Client: My target is the FAD assembly factor SdhE from Roseobacteraceae, a small protein that helps attach the FAD cofactor to succinate dehydrogenase. I have a nanobody to start from.
Target sequence: MSESLEIRRKRLLMRSMRRGIREMDLMLGSYAGRVVPLMTERELDAYEDLLAENDRDLYQWAMCPAEAPPRFRRLIEEISNTFREHVTCF
Starting nanobody sequence: QVQLVESGGGLVQPGGSLRLSCVDSRSIISGSIANWYRQAPGKERELVAALLSKSITRYADSVKGRFTISRDNAKNTVYLQMRDLKPEDTAVYYCNLFNVRTFEDSPWGQGTQVTVSS

Predicted complex (target, then binder):
Amino acid sequence: MSESLEIRRKRLLMRSMRRGIREMDLMLGSYAGRVVPLMTERELDAYEDLLAENDRDLYQWAMCPAEAPPRFRRLIEEISNTFREHVTCF
Amino acid sequence: QVQLVESGGGLVQPGGSLRLSCVDSRSIISGSIANWYRQAPGKERELVAALLSKSITRYADSVKGRFTISRDNAKNTVYLQMRDLKPEDTAVYYCNLFNVRTFEDSPWGQGTQVTVSS
Repeated sequence: MSESLEIRRKRLLMRSMRRGIREMDLMLGSYAGRVVPLMTERELDAYEDLLAENDRDLYQWAMCPAEAPPRFRRLIEEISNTFREHVTCF
Repeated sequence: QVQLVESGGGLVQPGGSLRLSCVDSRSIISGSIANWYRQAPGKERELVAALLSKSITRYADSVKGRFTISRDNAKNTVYLQMRDLKPEDTAVYYCNLFNVRTFEDSPWGQGTQVTVSS
């Protein structure tokens, strides 16, 4: 493996925290900060795929998880549930 | 001032159980991610359990199936139920609240010592 698991986790944390839009940084960064240290490699694979999607889609899916692609729905539901106090779906 | 007070530690034999408590005077546990960390002598503090929401918990592999994080909002208290304790669980345990809106961790408390030995 050319990248250690520890280095991969740090890289994915940075990608979560450095989206460039405050709402996205907070949503992804706070979720990733507590979950990525505990993810398996398989979970990291799925999370890395999610991070490759554009922020507009990610935000819309977090607001309405039923609209997320099936391959991302569980991750999106976790992210949304973490912030669920006032999430609405329109 | 934010003050977290951990309690419930002690000396226990291998295979034993303890329940740790963490009380927050601010009464904002429901709006924060609750976490338990531990630090053994000479080692870095490590995340052991996280309560992300009412239905989402995550655990370090070393404690999965033995530890359970929970909270009681009426008592403003976070718990860590530890079962089947092993010598390698010996550490000072700290709780932490992470505010998802401000991206800030609570200050560290004094922790509570857990010692597992025969």
How does the starting design sit on the target?

Consultant: Its position is unsettled: the model offers no placement firm enough to say which residues touch. Every structure and every binding outcome we discuss is a computed prediction, and nothing has been measured. Residues are numbered straight along each chain, not by an antibody scheme. Each step is compared with the best design so far, and a replacement is carried forward only if it improves on that design.

Client: The first step is R58Y/V100K. What do these replacements do?

Consultant: R58Y/V100K is a poorer predicted binder than the starting design, which stays the best design so far. The binder's residue 58 is in the second binding loop (CDR2) and residue 100 in the third (CDR3). Neither has a dependable contact before or after, so the contacts can't explain the result. One inference is that lysine puts a charge where valine offered a small greasy surface, but the step doesn't separate the two replacements.

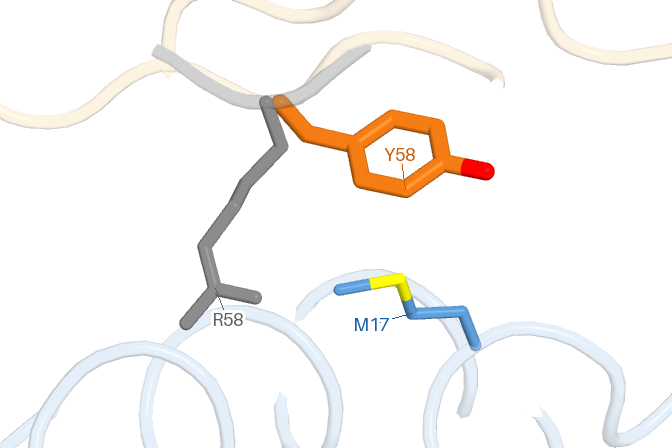
Close-up of R58Y, with the old binder laid onto the new pose: the old side chain is gray, the new one orange and the target's Met17 blue. Each close-up shows one of several predicted models, with close polar atoms joined by dashes; the text counts only contacts that most of the models share.

Client: What about R58I alone, on the same starting design?

Consultant: R58I is also a poorer predicted binder, so the starting design is kept. This step isolates the binder's CDR2 position 58. Isoleucine is greasy and has neither arginine's charge nor its ability to hydrogen-bond, and that loss may matter. It remains an inference, because neither version is placed clearly enough to show its partners.

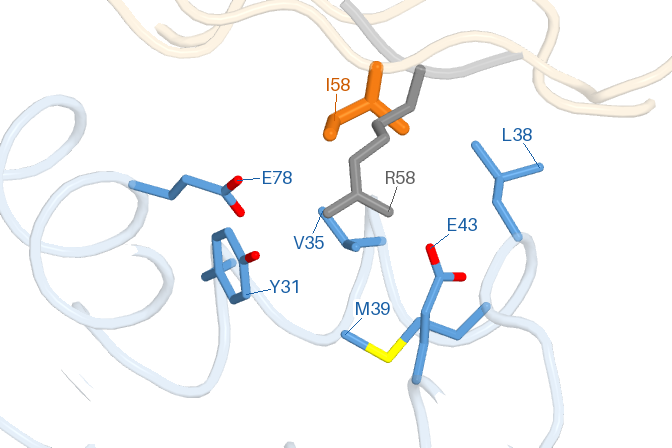
Close-up of R58I near the target's Val35, Leu38, Glu43 and Glu78.

Client: Next is S30N/L52R/R58Y/F98Q, again on the starting design.

Consultant: Together, S30N/L52R/R58Y/F98Q make a poorer predicted binder, and none is carried forward. They span all three binding loops: residue 30 in CDR1, 52 and 58 in CDR2, and 98 in CDR3. The pose is unreliable on both sides of the comparison. L52R and F98Q both swap a greasy side chain for a polar one, which could weaken a water-shy surface, but no single replacement can be blamed.

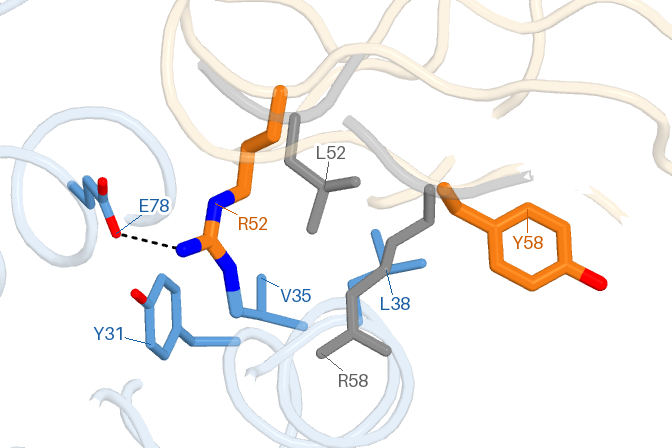
Close-up of L52R and R58Y, with the old binder laid onto the new pose, near the target's Tyr31, Val35, Leu38 and Glu78.

Client: And F103I by itself?

Consultant: F103I is an equivalent predicted binder, so the starting design remains the reference. Residue 103 is in the binder's CDR3. Isoleucine loses the aromatic ring but stays greasy, which may be why little changes here. With no settled contacts in either version, this says little about how the position behaves once the binder is firmly placed.

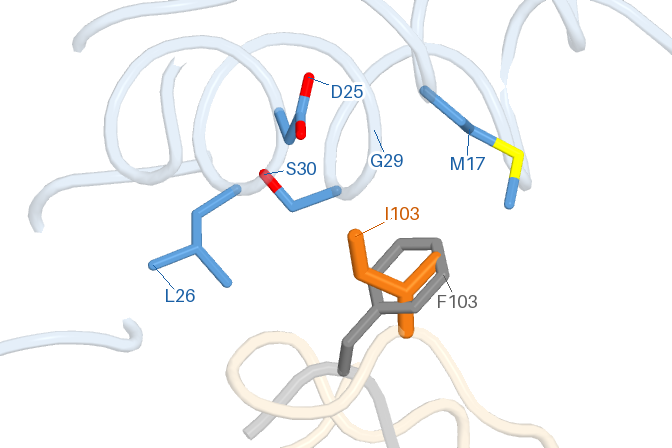
Close-up of F103I near the target's Met17, Leu26 and Ser30.

Client: The next step combines I33Q/N35D/R58N/Y59V.

Consultant: I33Q/N35D/R58N/Y59V is a poorer predicted binder, and the starting design stands. Positions 33 and 35 are in the binder's CDR1, 58 and 59 in CDR2. The set removes a greasy side chain at 33, a positive charge at 58 and an aromatic ring at 59, and adds a negative charge at 35. Any of these could hurt, but the contacts are unresolved and the replacements were never separated.

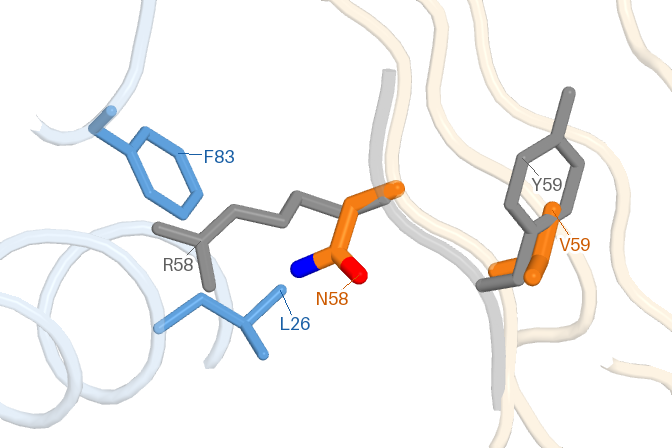
Close-up of R58N and Y59V, with the old binder laid onto the new pose, near the target's Leu26 and Phe83.

Client: How about L52I/S53N/F98S/R101K?

Consultant: L52I/S53N/F98S/R101K is a poorer predicted binder, so again nothing is carried forward. L52I and R101K are mild swaps that keep the greasy or charged character. F98S is more drastic, trading a large aromatic ring for a small polar group in CDR3, and may contribute most. That is only an inference, since no reliable contacts are available and the four arrive together.

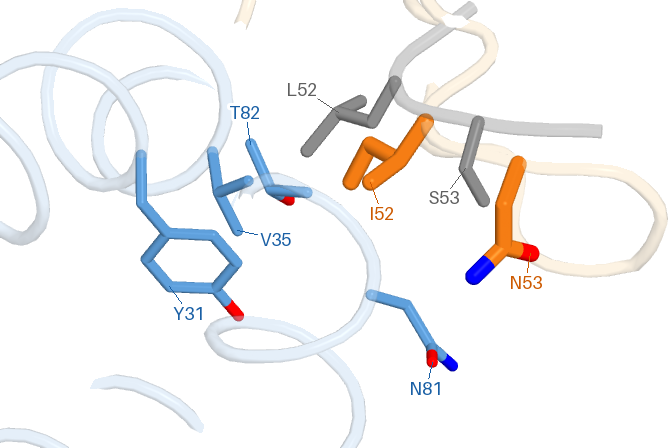
Close-up of L52I and S53N near the target's Tyr31, Val35, Asn81 and Thr82.

Client: Now S53T, one replacement on the starting design.

Consultant: S53T is a far better predicted binder and becomes the best design so far. The modelled binder now has a position that can be read, with the side chain of its Thr53, in CDR2, hydrogen-bonding to the backbone of the target's Thr82. Serine has a hydroxyl too, so the bond alone doesn't explain so large a gain. Threonine's extra methyl group may help settle the loop, but that is an inference.

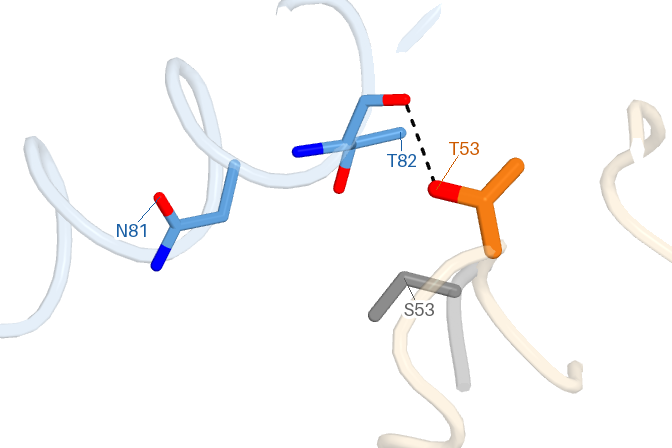
Close-up of S53T near the target's Asn81 and Thr82.

Client: On that new design, what do A50T/D105L do?

Consultant: A50T/D105L is a far poorer predicted binder, so the Thr53 design is kept. Before the step, the binder's Ala50 in CDR2 lightly touches the target's Arg34 and Leu38, while its Asp105 in CDR3 forms a salt bridge with that same Arg34. Afterwards neither residue has a dependable contact. Leucine can't pair with a positive charge, so losing the salt bridge is a plausible cause, though A50T may share the blame.

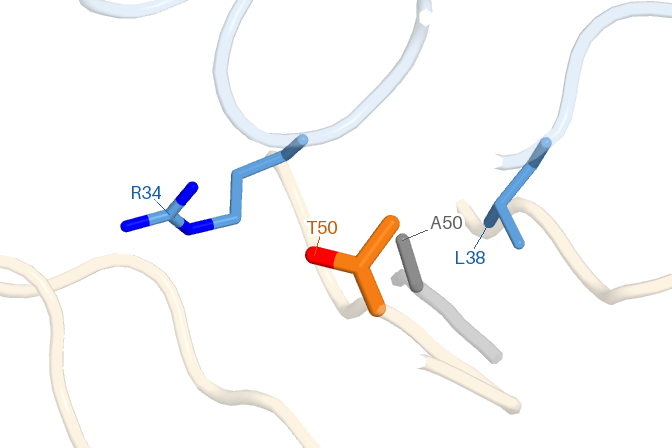
Close-up of A50T near the target's Arg34 and Leu38.

Client: Then R58H alone, with Thr53 in place.

Consultant: R58H is a far poorer predicted binder, and Arg58 stays. That arginine lies against the target's Val35 and Leu38 and forms salt bridges with its Glu43 and Glu78. With histidine the placement is no longer reliable, so no replacement contacts can be named. Histidine is smaller and at most weakly charged near neutral pH; in this setting, with the rest of the binder unchanged, it may not make up for the arginine.

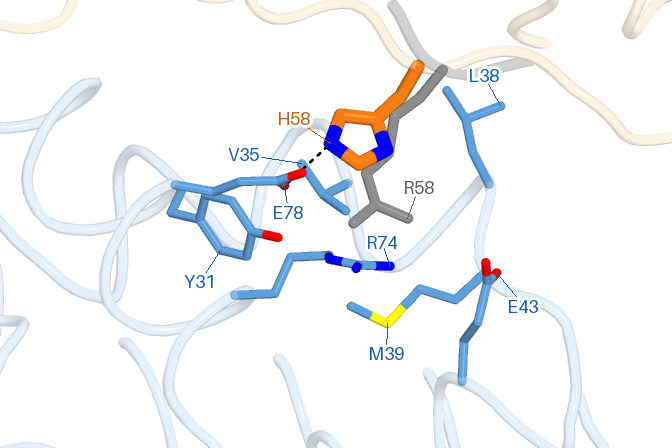
Close-up of R58H near the target's Val35, Leu38, Glu43 and Glu78.

Client: What about D105E?

Consultant: D105E is level with the best design so far as a predicted binder, so Asp105 is retained. Both side chains form a salt bridge with the target's Arg34. They carry the same negative charge and differ only slightly in length, so the likely inference is that the charge matters here more than the exact reach.

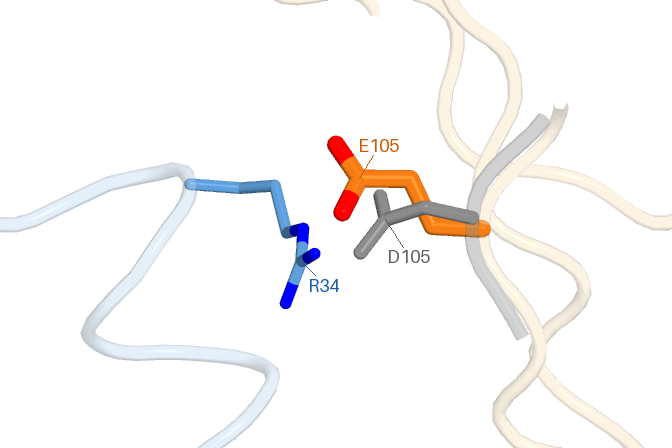
Close-up of D105E near the target's Arg34.

Client: Next, K54N/R58I.

Consultant: K54N/R58I is a far poorer predicted binder, and both original residues remain. In the best design so far, the binder's Lys54 lies against the target's Asn81, and its side chain hydrogen-bonds to that residue's backbone. Arg58 holds Val35 and Leu38 and pairs with Glu43 and Glu78. After the step, neither position is confidently placed. Isoleucine can't form salt bridges with those acids, which may account for part of the fall; the share due to K54N is unknown.

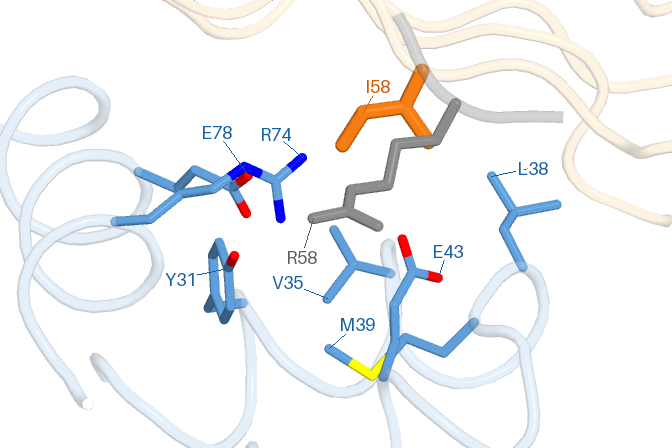
Close-up of R58I near the target's Val35, Leu38, Glu43 and Glu78.

Client: And R58T/F103V?

Consultant: R58T/F103V is a far poorer predicted binder, so neither is kept. Threonine gives up the charge that Arg58 directs at the target's Glu43 and Glu78. Valine gives up the ring that the binder's Phe103 rests on the target's Leu26 and Phe83. Both new side chains are also smaller, so lost contact is a reasonable inference. The new pose is too uncertain to confirm it or to divide the effect.

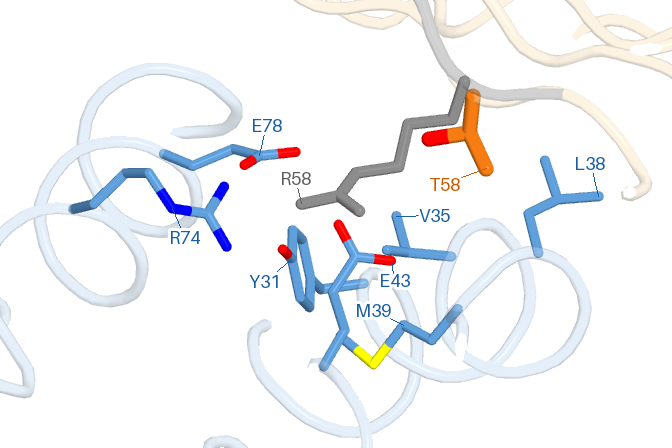
Close-up of R58T, with the variant laid onto the earlier design's pose, near the target's Val35, Leu38, Glu43 and Glu78.

Client: The next step is K54S/R58H, still on the Thr53 design.

Consultant: K54S/R58H is a better predicted binder and becomes the best design so far. The binder's His58 still covers the target's Val35 and Leu38 and hydrogen-bonds to Glu78, though the salt bridges are gone. Ser54 only grazes Asn81 and Thr82. Elsewhere, the binder's Asn35 now lies against Arg34, the backbone of Val100 hydrogen-bonds to His86, and Phe103 reaches Met27.

These gains may outweigh the losses, but that is an inference. R58H alone did badly, so histidine seems to depend on its surroundings, and K54S is never tested alone.

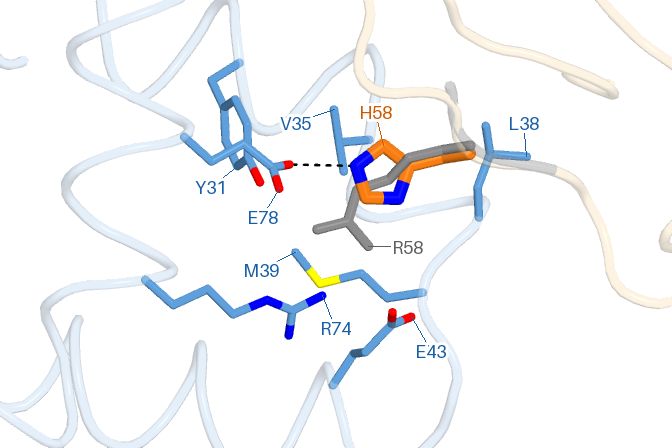
Close-up of R58H near the target's Val35, Leu38, Glu43 and Glu78.

Client: On top of that, G31R/I56T/R101T/T102R?

Consultant: G31R/I56T/R101T/T102R is a better predicted binder, and all four are carried forward. In CDR3, the binder's Arg101 used its backbone to hydrogen-bond to the target's His86; Thr101 instead hydrogen-bonds to Glu85 and lies against it. In CDR1, Arg31 makes light contact with that same glutamate, where Gly31 had no steady partner. Thr56 keeps less of the contact Ile56 had with Glu78, and residue 102 has no steady contact before or after.

Polar and positive groups suit an acidic neighbor, which may explain the gain around Glu85. The step can't say which replacement matters most.

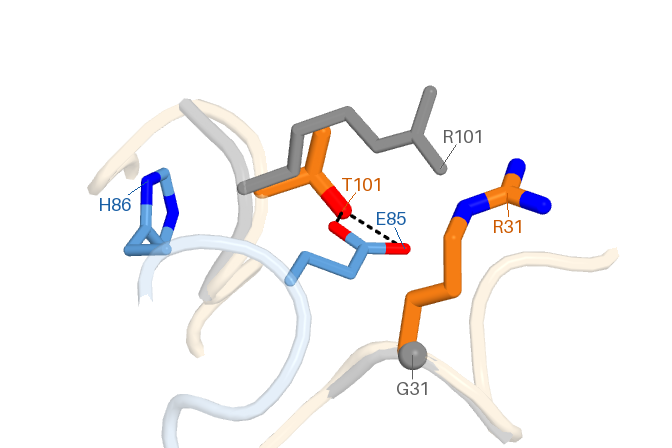
Close-up of R101T and G31R near the target's Glu85 and His86.

Client: Now L52V/H58N/Y59E/T101S on this design.

Consultant: L52V/H58N/Y59E/T101S is a far poorer predicted binder, so the best design so far is unchanged. Before the step, the binder's Leu52 lies against the target's Glu78, His58 covers Val35 and Leu38 and hydrogen-bonds to Glu78, Tyr59 brushes Leu38, and Thr101 engages Glu85. None of these contacts can be confirmed afterwards. Several of the new side chains are smaller, which may leave the surface less well covered, but no one replacement is isolated.

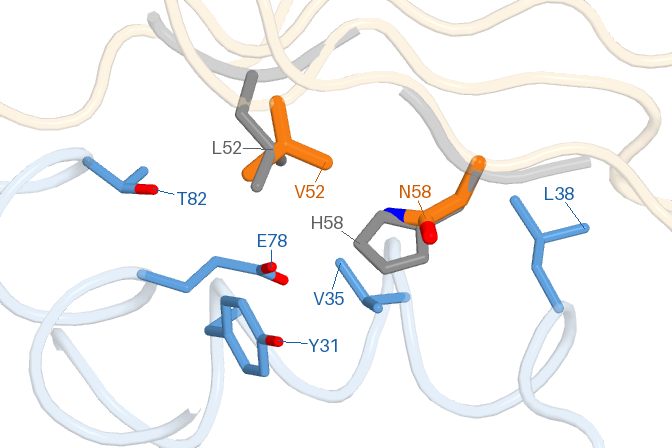
Close-up of H58N and L52V, with the variant laid onto the earlier design's pose, near the target's Val35, Leu38, Glu78 and Thr82.

Client: What happens with R31S/L52Y/F98N/F103L?

Consultant: R31S/L52Y/F98N/F103L is a far poorer predicted binder, and none is adopted. The binder's Phe98 had covered the target's Ser30 and Arg34, while Phe103 had covered Leu26, Met27, Phe83 and His86. This step removes both aromatic rings, a likely source of lost contact. Arg31's light touch on Glu85 and Leu52's contact with Glu78 are also put at risk, and the new placement is too uncertain to apportion the loss.

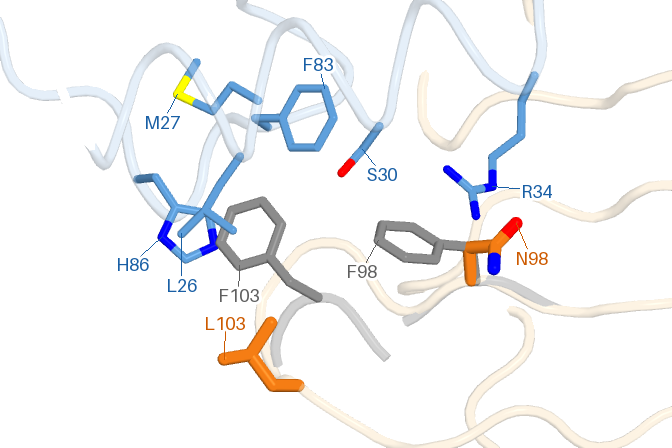
Close-up of F103L and F98N, with the variant laid onto the earlier design's pose, near the target's Leu26, Met27, Arg34 and Phe83.

Client: And L52Q on its own?

Consultant: L52Q is a far poorer predicted binder, so Leu52 stays. Here the effect belongs to one position. The binder's leucine lies against the target's Glu78, and with glutamine no trustworthy contact remains. The two side chains are of broadly similar size, so the inference is that this spot favors a greasy side chain over a polar one.

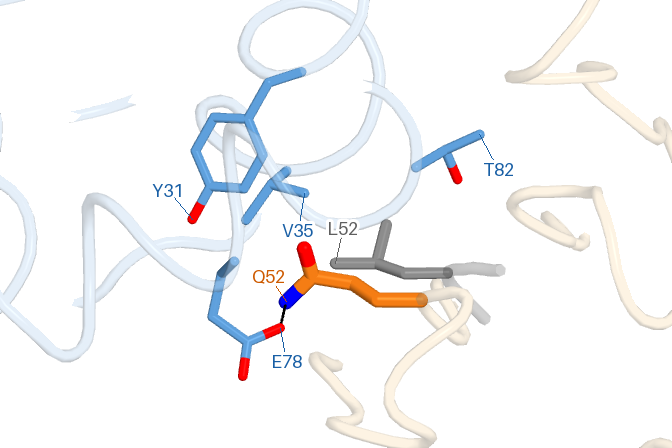
Close-up of L52Q near the target's Tyr31, Val35, Glu78 and Thr82.

Client: Next, H58L/Y59R/V100I/F103L.

Consultant: H58L/Y59R/V100I/F103L is a far poorer predicted binder, and the best design so far holds. Leucine at 58 can't make the hydrogen bond that the binder's His58 gives the target's Glu78, and leucine at 103 lacks the ring that Phe103 lays over Leu26, Met27, Phe83 and His86. Those losses could explain the drop, but with the pose unclear and four changes at once, Y59R and V100I can't be excluded.

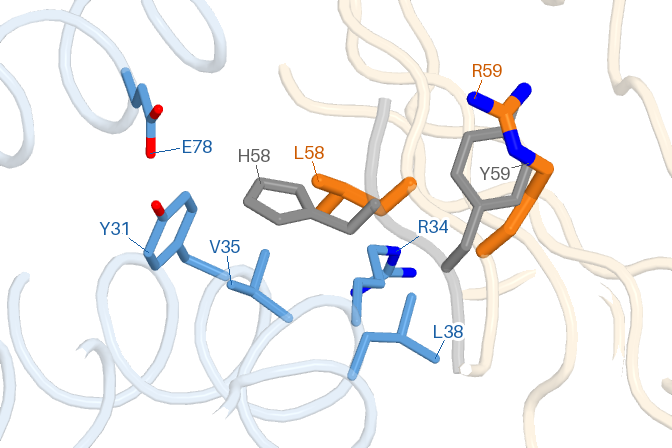
Close-up of H58L and Y59R near the target's Arg34, Val35, Leu38 and Glu78.

Client: And V100L alone?

Consultant: V100L is a far poorer predicted binder, so Val100 is kept. This time the contacts remain readable. The binder's Leu100 still lies on the target's Phe83, adds Thr82, and keeps its backbone hydrogen bond to His86. What disappears is the contact between the binder's Phe103 and the target's Met27. The larger leucine may disturb its neighbors, but so modest a change in contacts doesn't fully explain so large a fall.

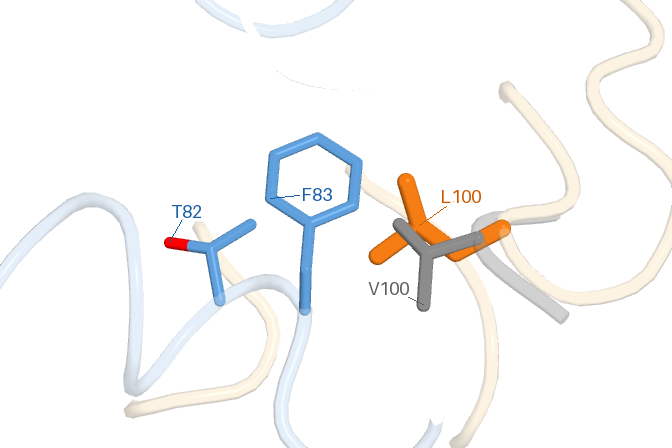
Close-up of V100L near the target's Thr82 and Phe83.

Client: So which design is the overall best?

Consultant: It is the one reached with G31R/I56T/R101T/T102R, which also carries S53T, K54S and R58H. It is a far better predicted binder than the starting design, and its modelled interface is moderately confident.
Final nanobody sequence: QVQLVESGGGLVQPGGSLRLSCVDSRSIISRSIANWYRQAPGKERELVAALLTSSTTHYADSVKGRFTISRDNAKNTVYLQMRDLKPEDTAVYYCNLFNVTRFEDSPWGQGTQVTVSS

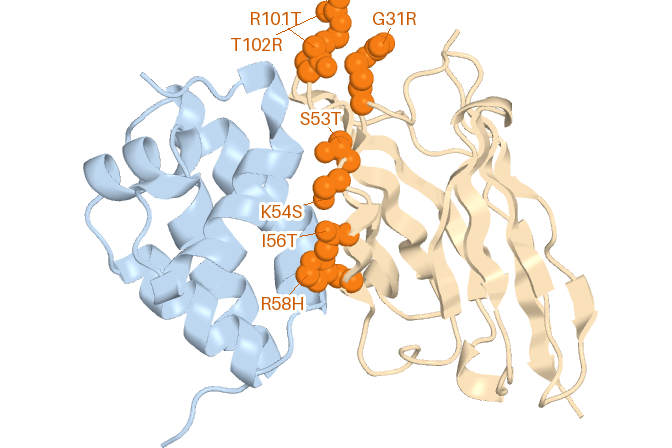
The whole final complex, with the target in pale blue, the binder in pale orange and the side chains that differ from the start as orange spheres.

Client: What does this target want from a binder?

Consultant: The predictions favor a mostly greasy contact surface with a few well-placed polar partners. In CDR3, the binder's Phe103 covers the target's Leu26, Met27, Phe83 and His86, and Phe98 covers Ser30 and Arg34. Keeping both aromatic is the cautious choice. Smaller or polar substitutes there do badly in combinations, although F103I alone was neutral before the pose settled. Val100 is best left alone, since even leucine is costly.

In CDR2, Leu52 should stay greasy, as L52Q shows by itself. Thr53 is the clearest single gain, with its side chain bonded to the backbone of the target's Thr82. Position 58 needs a side chain that can cover Val35 and Leu38 while offering Glu78 a polar or charged partner. Arginine does this beside Lys54, and histidine does it beside Ser54, but histidine next to Lys54 fares badly. Isoleucine fails there even alone.

The target's Arg34 calls for a negative charge at the binder's position 105, where aspartate and glutamate serve equally well. Near the target's Glu85, Thr101 and Arg31 look suitable, though they were only tested together with other changes. The binder's Ile33, Asn35 and framework Leu47 also line the interface around Arg34, but none of them is tested alone.

The things to avoid are removing the acid at 105, putting a polar side chain at 52, enlarging residue 100, and changing 58 without regard to 54. The evidence on 105 comes with one caution: its loss was tried only alongside A50T.